Nanobody against a GIY-YIG domain: problems and solutions

The target is a GIY-YIG domain-containing protein, and the binder is a nanobody of 123 residues. Every structure here, and everything called a binding effect, is a computed prediction rather than a laboratory measurement.

Target sequence: MNCKNTPTQRKRRTDRNHAIYELFCEVTGESYIGLTVVSGTALSSVRGRFNRHLSRANTESKDWNLCEALRTYGREGFTPYLLEVVRGKTAAHARERELTAIMKPALNTL

Starting nanobody sequence: QVQLVESGGGLVQAGGSLRLSCTASGRTISDYNVAWFRQAPGKERDRVSAIYGDGSLTWYHDSVKGRFTISRDNAKNTVYLQMNSLKPEDTAVYYCAARDVESGWSTRSYDYWGQGTQVTVSS

Backbone model:
Amino acid sequence: MNCKNTPTQRKRRTDRNHAIYELFCEVTGESYIGLTVVSGTALSSVRGRFNRHLSRANTESKDWNLCEALRTYGREGFTPYLLEVVRGKTAAHARERELTAIMKPALNTL
Amino acid sequence: QVQLVESGGGLVQAGGSLRLSCTASGRTISDYNVAWFRQAPGKERDRVSAIYGDGSLTWYHDSVKGRFTISRDNAKNTVYLQMNSLKPEDTAVYYCAARDVESGWSTRSYDYWGQGTQVTVSS
């Protein structure tokens, strides 16, 4: 599997809204925090990102803990939540780090 | 082991207010991230609000943002959910749940749930 032909990086991506989201495992109470560019609504972007996590759970990924939990508990075991919308790539990544430090999401890998 | 008891539920007219309390015993509530969940008949349980760490971070579901406020009173070992401008759609059993702030690998956060308090909003 190689779906990573060089992603087209466009200028507008650095100035777009980003959704910081949580994938909450209803079974364990553990969470994963992630970030995605908003395309359409923030909620639809988060749902799309969640679907991609699910589809990739059986393939190798740097999101090891999340992938294992997704394989174990399935779609029905998780609820995606929108945490915040942040404009700008740099600001969004900085905020994601802040939320991660506070919430200590067990399913995030280093 | 922490035990959580919810109180403050009841029947209220649309547009009214209620304050829910989640009181901890056995342990200090400030050692926990606390969230409020609700479940209406025939619906899945959903998270309504949460308070993290020393209280510096709070979160609200979009459906309640601007109407509900979560807070913590460490002296009373209690987390509150102030619910204003209530709507019939807010009718549900409300639960508080707690997770240790230092437990990145906790697999037993389910053991820290209250028994729930009914909120009914009549039009």

Residues are numbered sequentially along each chain shown, not by an antibody scheme.

In the starting model, the nanobody sits on the target with its framework, CDR2 and CDR3. From the framework, Phe37 lies against target Phe24, the Asp46 side chain hydrogen bonds to target Tyr81, and Arg47 forms a salt bridge with target Glu22 while also contacting Tyr81 through its backbone and side chain. From CDR2, Tyr52 rests on target Met103, Leu57 fills a greasy patch of target Leu99, Ile102 and Met103, and Trp59 covers target Tyr81 and Leu83. From CDR3, the Ser109 side chain hydrogen bonds to the backbone of target Thr28.

Each mutant below is made from the running best and compared with it.

1. Problem: The first mutant carries Y52R in CDR2 and S109N in CDR3. Tyr52 rests on target Met103, and Ser109 hydrogen bonds to the backbone of target Thr28. What is the expected effect of the pair on binding? Solution: Expected to diminish it, by a large margin, so the running best stays. The model offers no dependable placement for either new side chain. A likely factor is that arginine sets a charge against greasy Met103, though the two changes cannot be separated.

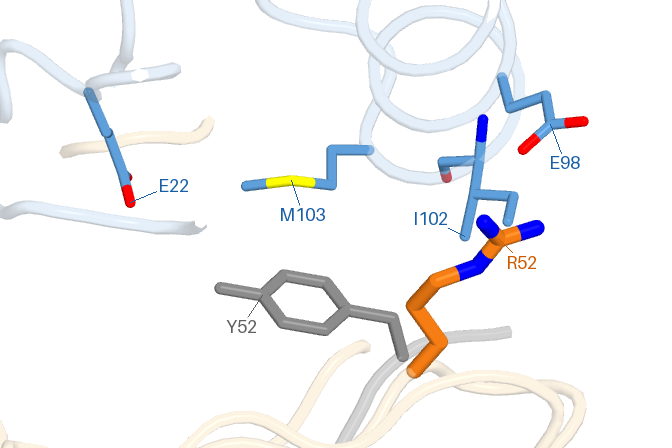
Y52R laid onto the earlier design's pose, near target Glu22, Glu98, Ile102 and Met103, with the old side chain gray, the new one orange and target residues blue. Throughout, dashed lines are the polar contacts of just the one model drawn; some don't hold up in repeat predictions, and the text doesn't count them.

2. Problem: Asn33 sits in CDR1 and has no steady contact with the target. The change is N33S, which swaps one polar side chain for a smaller one. Does it hurt or help predicted binding? Solution: It hurts, and the predicted loss is large; the change is dropped. No trustworthy pose comes with it, and since Asn33 touches nothing on the target, the contacts do not explain the result.

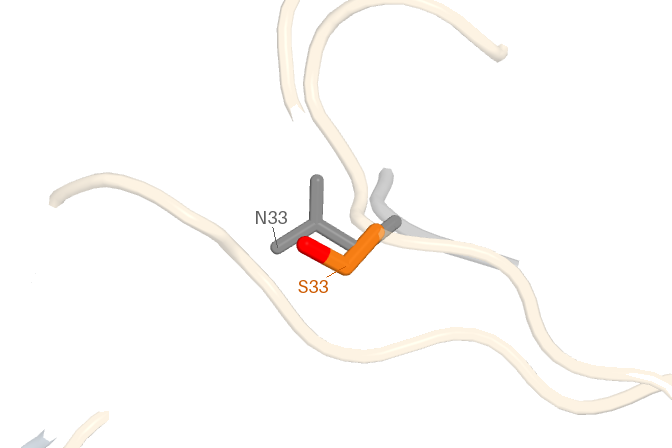
N33S in CDR1, with no target residue close enough to be drawn.

3. Problem: Two CDR3 residues change together, R99G and S106N. Arg99 lightly brushes target Gly29, Glu30 and Met103, while Ser106 just reaches Glu30. If both changes are introduced, does predicted binding go down? Solution: Yes, it drops a long way, and neither change is kept. The new contacts cannot be read with any confidence. Glycine has no side chain to replace arginine's and may loosen the loop, but S106N could equally be at fault.

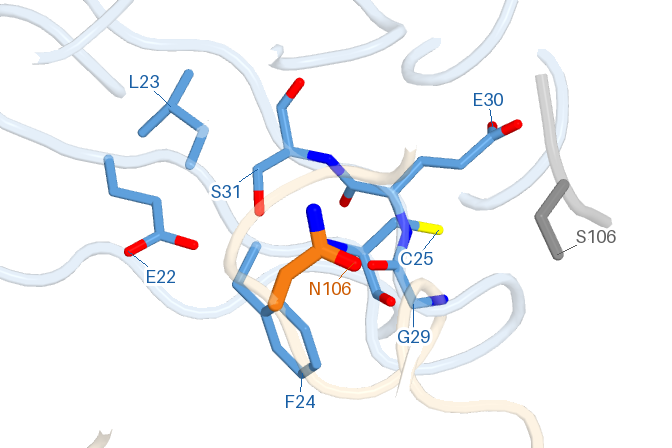
S106N laid onto the earlier design's pose, near target Glu22, Leu23, Phe24, Cys25, Gly29, Glu30 and Ser31.

4. Problem: The CDR2 residue Trp59 covers target Tyr81 and Leu83, and its side chain hydrogen bonds to the backbone of Leu82. The only change is W59K. Does it strengthen, weaken or preserve binding? Solution: It weakens binding, by this computed estimate, and severely; the running best is unchanged. Lysine gets no reliable position in the model. The probable reason is that a slim, charged chain cannot replace a broad aromatic surface against Tyr81 and Leu83.

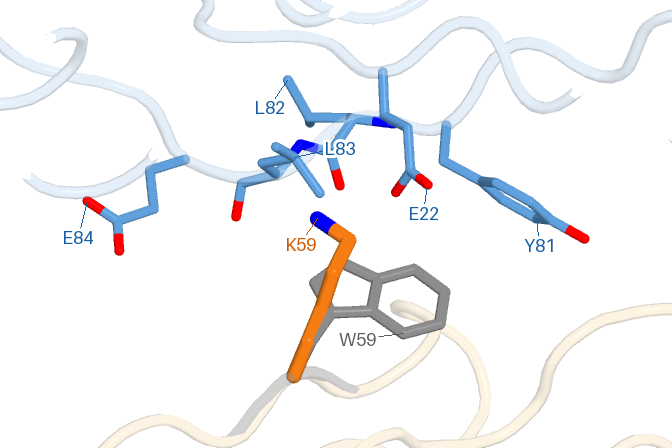
W59K laid onto the earlier design's pose, near target Glu22, Tyr81, Leu82, Leu83 and Glu84.

5. Problem: This mutant joins Y52H in CDR2 with W105Y in CDR3. Tyr52 rests on target Met103, and Trp105 makes only marginal contact with target Ala106. What is the expected effect on binding? Solution: Expected to diminish it greatly, so both changes are set aside. The model does not settle on a pose that shows what His52 or Tyr105 would touch. Histidine is smaller and more polar than tyrosine, perhaps a poorer partner for Met103, but the share of each change is unknown.

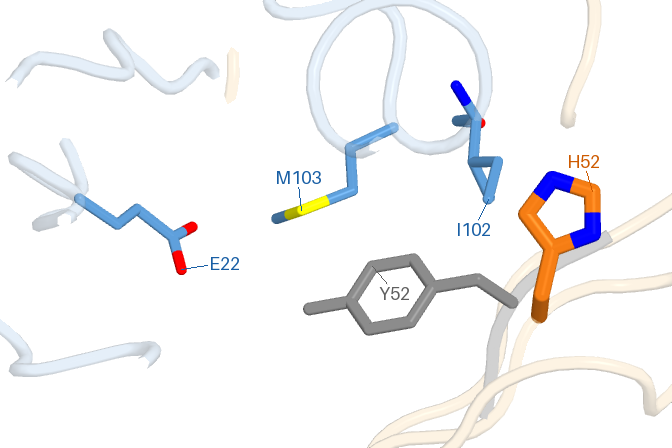
Y52H laid onto the earlier design's pose, near target Glu22, Ile102 and Met103.

6. Problem: Gly104 lies in CDR3, grazing target Lys104 and Ala106. The change is G104S, which adds a small polar side chain. Does it hurt or help predicted binding? Solution: It hurts, with a large predicted loss, and glycine stays. The contacts of Ser104 are too uncertain to describe. One inference is that the loop has little tolerance for a side chain here.

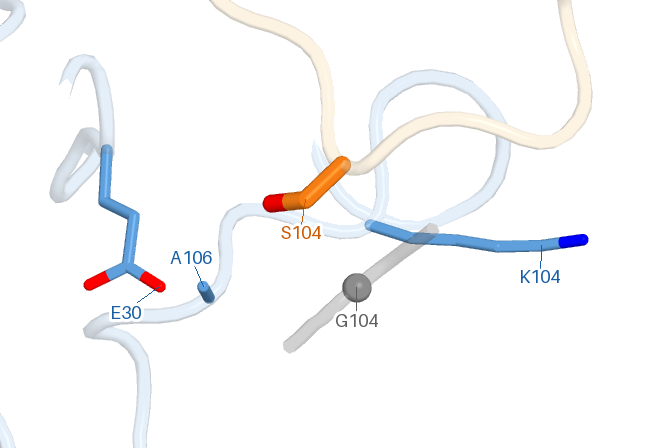
G104S in CDR3, near target Glu30, Lys104 and Ala106.

7. Problem: L57G in CDR2 is paired with S109T in CDR3. Leu57 packs against target Leu99, Ile102 and Met103; Ser109 hydrogen bonds to the backbone of target Thr28. With both in place, does predicted binding go down? Solution: Yes, it falls sharply, and the running best holds. No firm placement emerges for either residue. Glycine leaves the greasy patch without a side chain to cover it, a likely cost, though S109T is not cleared of blame.

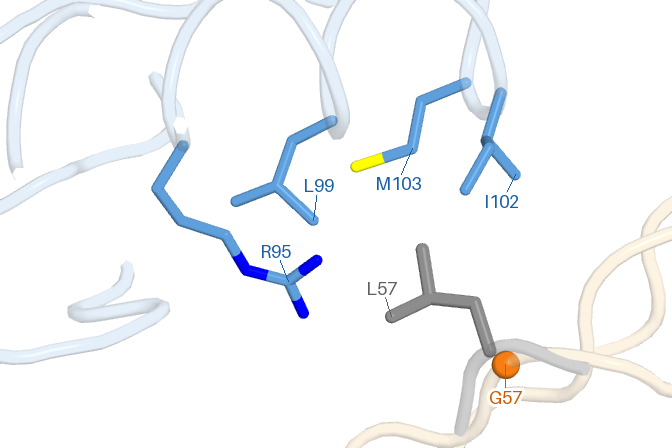
L57G laid onto the earlier design's pose, near target Arg95, Leu99, Ile102 and Met103.

8. Problem: V34I in CDR1 comes with R99Q in CDR3. Val34 has no steady target contact, and Arg99 lightly brushes target Gly29, Glu30 and Met103. Does the pair strengthen, weaken or preserve binding? Solution: It strengthens binding, by this computed estimate, and clearly so. Both changes are carried forward in a new running best. Ile34 still touches nothing steadily, and Gln99 only skims Gly29. Elsewhere, the binder's Arg108 now lies along target Lys104, despite their like charges. The contacts do not show which change matters, or why.

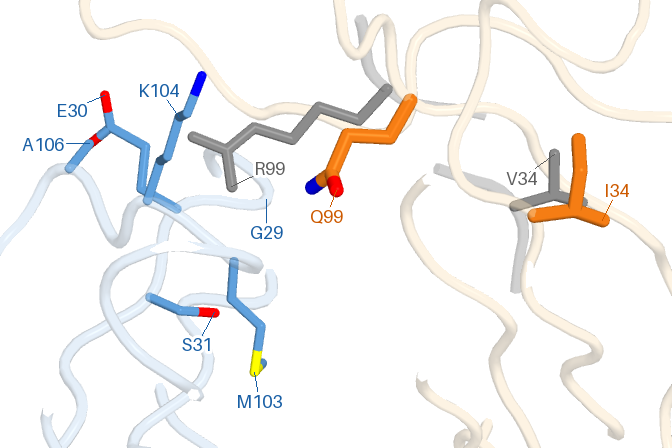
V34I and R99Q, near target Gly29, Glu30, Ser31, Met103, Lys104 and Ala106.

9. Problem: On the new running best, Y52R returns, now with R108M in CDR3. Tyr52 rests on target Met103, while Arg108 lies along target Lys104, a neighbor of like charge. What is the expected effect on binding? Solution: Expected to diminish it, again by a large margin; neither change is kept. The pose is too unsure to give new contacts. R108M takes away a like-charge pairing, yet any gain from that does not rescue the mutant. Arginine facing Met103 remains a plausible problem.

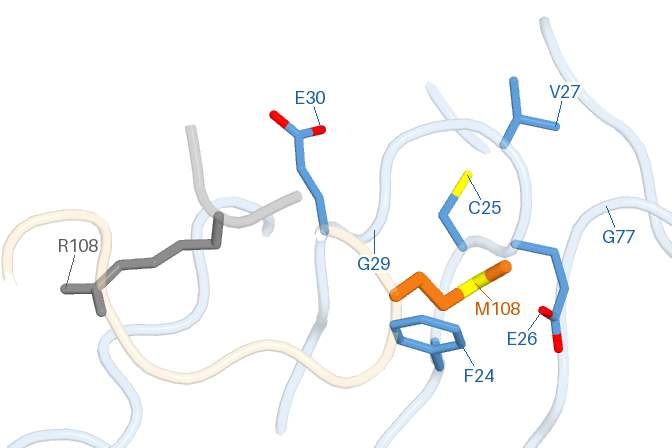
R108M laid onto the earlier design's pose, near target Phe24, Cys25, Glu26, Val27, Gly29, Glu30 and Gly77.

10. Problem: Asp111, near the end of CDR3, has no steady contact with the target. The change is D111A, which removes its negative charge. Does it hurt or help predicted binding? Solution: It hurts badly, so aspartate stays. Ala111 also touches nothing steadily, but contacts shift elsewhere: Tyr110 now packs against target Gly29, while the hydrogen bonds to target Tyr81 from the Asp46 side chain and the Arg47 backbone disappear. Those losses may account for part of the drop.

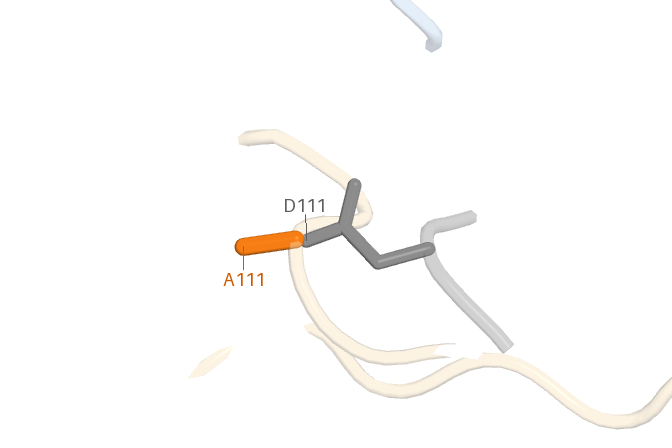
D111A in CDR3, with no target residue close enough to be drawn.

11. Problem: Gly104 is changed again, this time by G104P. In the running best it no longer has a steady target contact. If proline goes in, does predicted binding go down? Solution: Yes, it drops heavily, and the change is discarded. Pro104 has no well-defined place in the model. Proline is rigid as well as larger than glycine, so this CDR3 position probably needs glycine's small size or freedom.

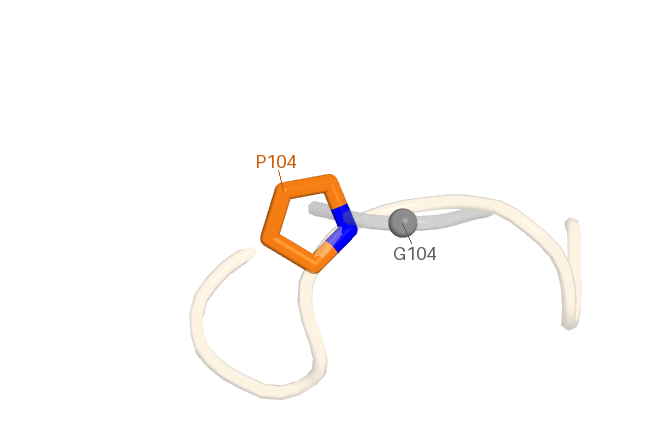
G104P in CDR3, with no target residue close enough to be drawn.

12. Problem: Two CDR2 changes are made together, Y52T and L57I. Tyr52 rests on target Met103, and Leu57 packs against target Leu99, Ile102 and Met103. Do they strengthen, weaken or preserve binding? Solution: They weaken it greatly, by this computed estimate, and the running best stands. Neither new residue can be placed with assurance. Threonine lacks tyrosine's aromatic ring, a likely loss, while isoleucine is as greasy as leucine but differently shaped. The pair does not reveal which matters more.

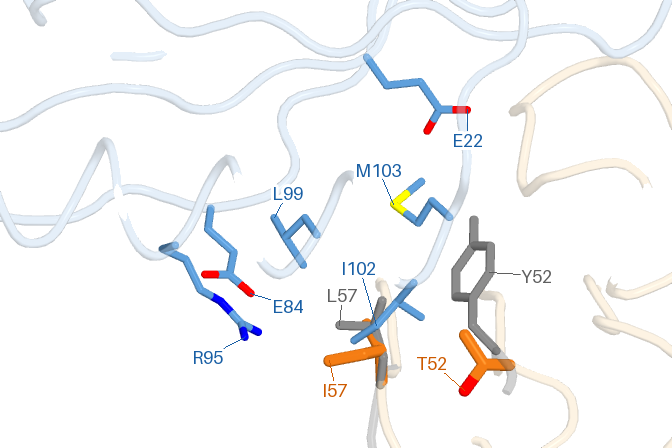
Y52T and L57I laid onto the earlier design's pose, near target Glu22, Glu84, Arg95, Leu99, Ile102 and Met103.

13. Problem: Glu102 in CDR3 makes no steady contact with the target. E102G removes its charged side chain entirely. What is the expected effect on binding? Solution: Expected to diminish it, and strongly, so Glu102 is retained. The model is not sure enough to show how the altered loop would sit. Glycine may make the loop too flexible, but the contacts offer no direct explanation.

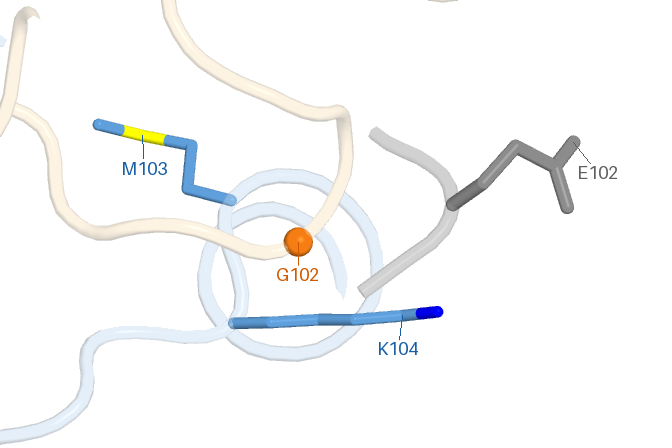
E102G laid onto the earlier design's pose, near target Met103 and Lys104.

14. Problem: Ser103, next along CDR3, also lacks a steady target contact. The change is S103A, which trades a hydroxyl for a plain methyl group. Does it hurt or help predicted binding? Solution: It helps, by a clear margin, and S103A joins V34I and R99Q in the running best. Ala103 itself still touches nothing steadily. Nearby, Ser109 now packs against target Glu30, and the backbone of Tyr110 hydrogen bonds with that of target Gly29. The benefit may come through this resettled loop.

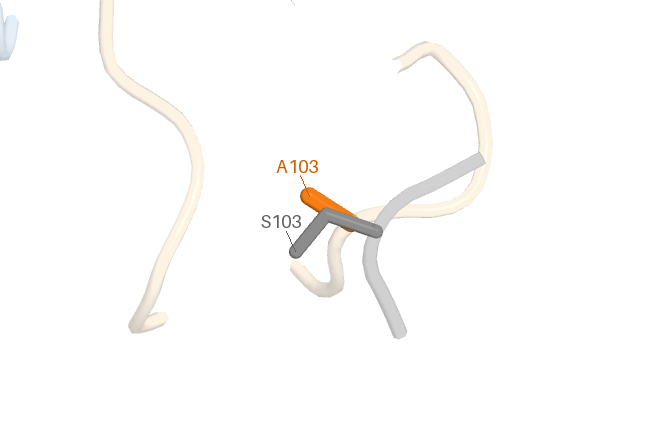
S103A in CDR3, with no target residue close enough to be drawn.

15. Problem: Y52W in CDR2 is combined with Q99H in CDR3. Tyr52 rests on target Met103, and Gln99 only skims target Gly29. With these two changes, does predicted binding go down? Solution: Yes, it drops plainly, though not drastically, and neither is kept. Trp52 still covers Met103, while His99 has no steady contact. Ser109 gains hydrogen bonds to Gly29, but Arg108 trades its hydrogen bond to the backbone of Met103 and its packing on Lys104 for contact with Thr28. That trade may be the cost.

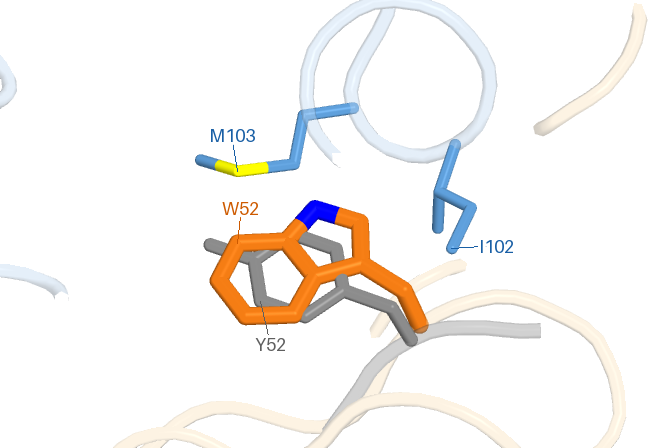
Y52W in CDR2, near target Ile102 and Met103.

16. Problem: L57R in CDR2 is joined by Y110L in CDR3. Leu57 packs against target Leu99, Ile102 and Met103. Tyr110 packs against target Phe24 and shares a backbone hydrogen bond with Gly29. Does the pair strengthen, weaken or preserve binding? Solution: It weakens binding severely, by this computed estimate, and the running best remains. The new contacts stay unresolved. A charged arginine suits the greasy patch poorly, and leucine lacks tyrosine's ring, but the damage cannot be divided between them.

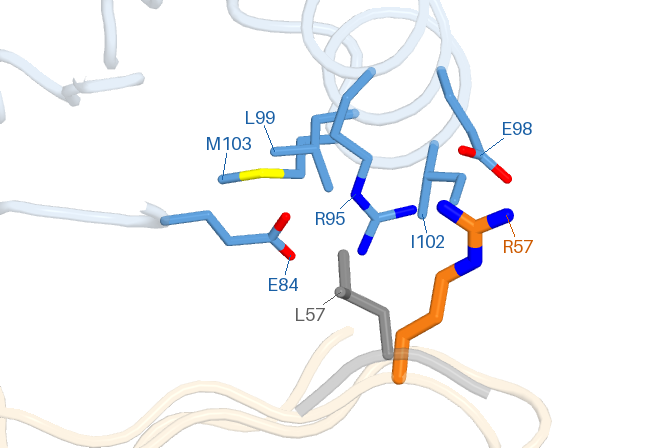
L57R laid onto the earlier design's pose, near target Glu84, Arg95, Glu98, Leu99, Ile102 and Met103.

17. Problem: D54S in CDR2 is paired with T107N in CDR3. Asp54 has no steady target contact, and Thr107 slightly touches target Ala106. What is the expected effect on binding? Solution: Expected to diminish it by a large margin, so both changes are rejected. The predicted pose cannot be relied on for either residue. With so little contact to lose, the interface does not explain the result.

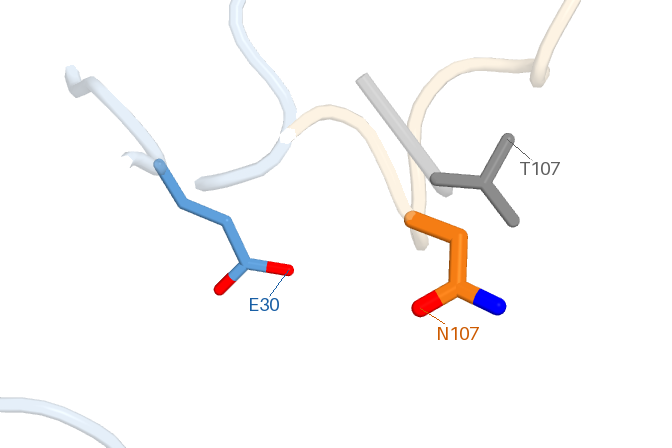
T107N in CDR3, near target Glu30.

The overall best is therefore the starting nanobody with V34I, R99Q and S103A, predicted to bind far better than the start.

Final nanobody sequence: QVQLVESGGGLVQAGGSLRLSCTASGRTISDYNIAWFRQAPGKERDRVSAIYGDGSLTWYHDSVKGRFTISRDNAKNTVYLQMNSLKPEDTAVYYCAAQDVEAGWSTRSYDYWGQGTQVTVSS

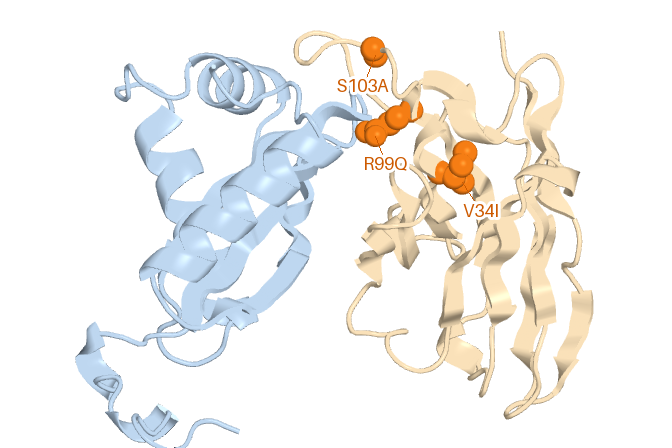
The whole final complex, target pale blue and binder pale orange, with the side chains that differ from the start as orange spheres.

What does this target want from a binder? The predictions favor a greasy, aromatic CDR2. Trp59 should stay a broad aromatic over target Tyr81 and Leu83, since lysine alone is costly there. Position 57 favors leucine against Leu99, Ile102 and Met103; glycine, isoleucine and arginine all appear in losing mutants, though always with a partner change. Position 52 favors tyrosine on Met103. Arginine, histidine and threonine accompany large losses and tryptophan a smaller one, again never alone.

In the framework, the final model keeps Phe37 on Phe24, Asp46 bonded to Tyr81, and Arg47 paired with the opposite charge of Glu22. These were never changed, so their importance is inferred from contacts only.

In CDR3, the predictions favor glycine at 104 and advise against serine or proline. They also favor keeping Glu102 and Asp111, and Asn33 in CDR1, even though none of them steadily touches the target. Alanine at 103 helps on its own; glutamine at 99 and isoleucine at 34 help as a pair. In the final model, Trp105, Arg108, Ser109 and Tyr110 complete the contact, with Arg108 reaching the backbone of Ile102 and Met103 despite nearby Lys104. Avoid charge on the greasy patch, and do not assume that a residue without contacts is free to change.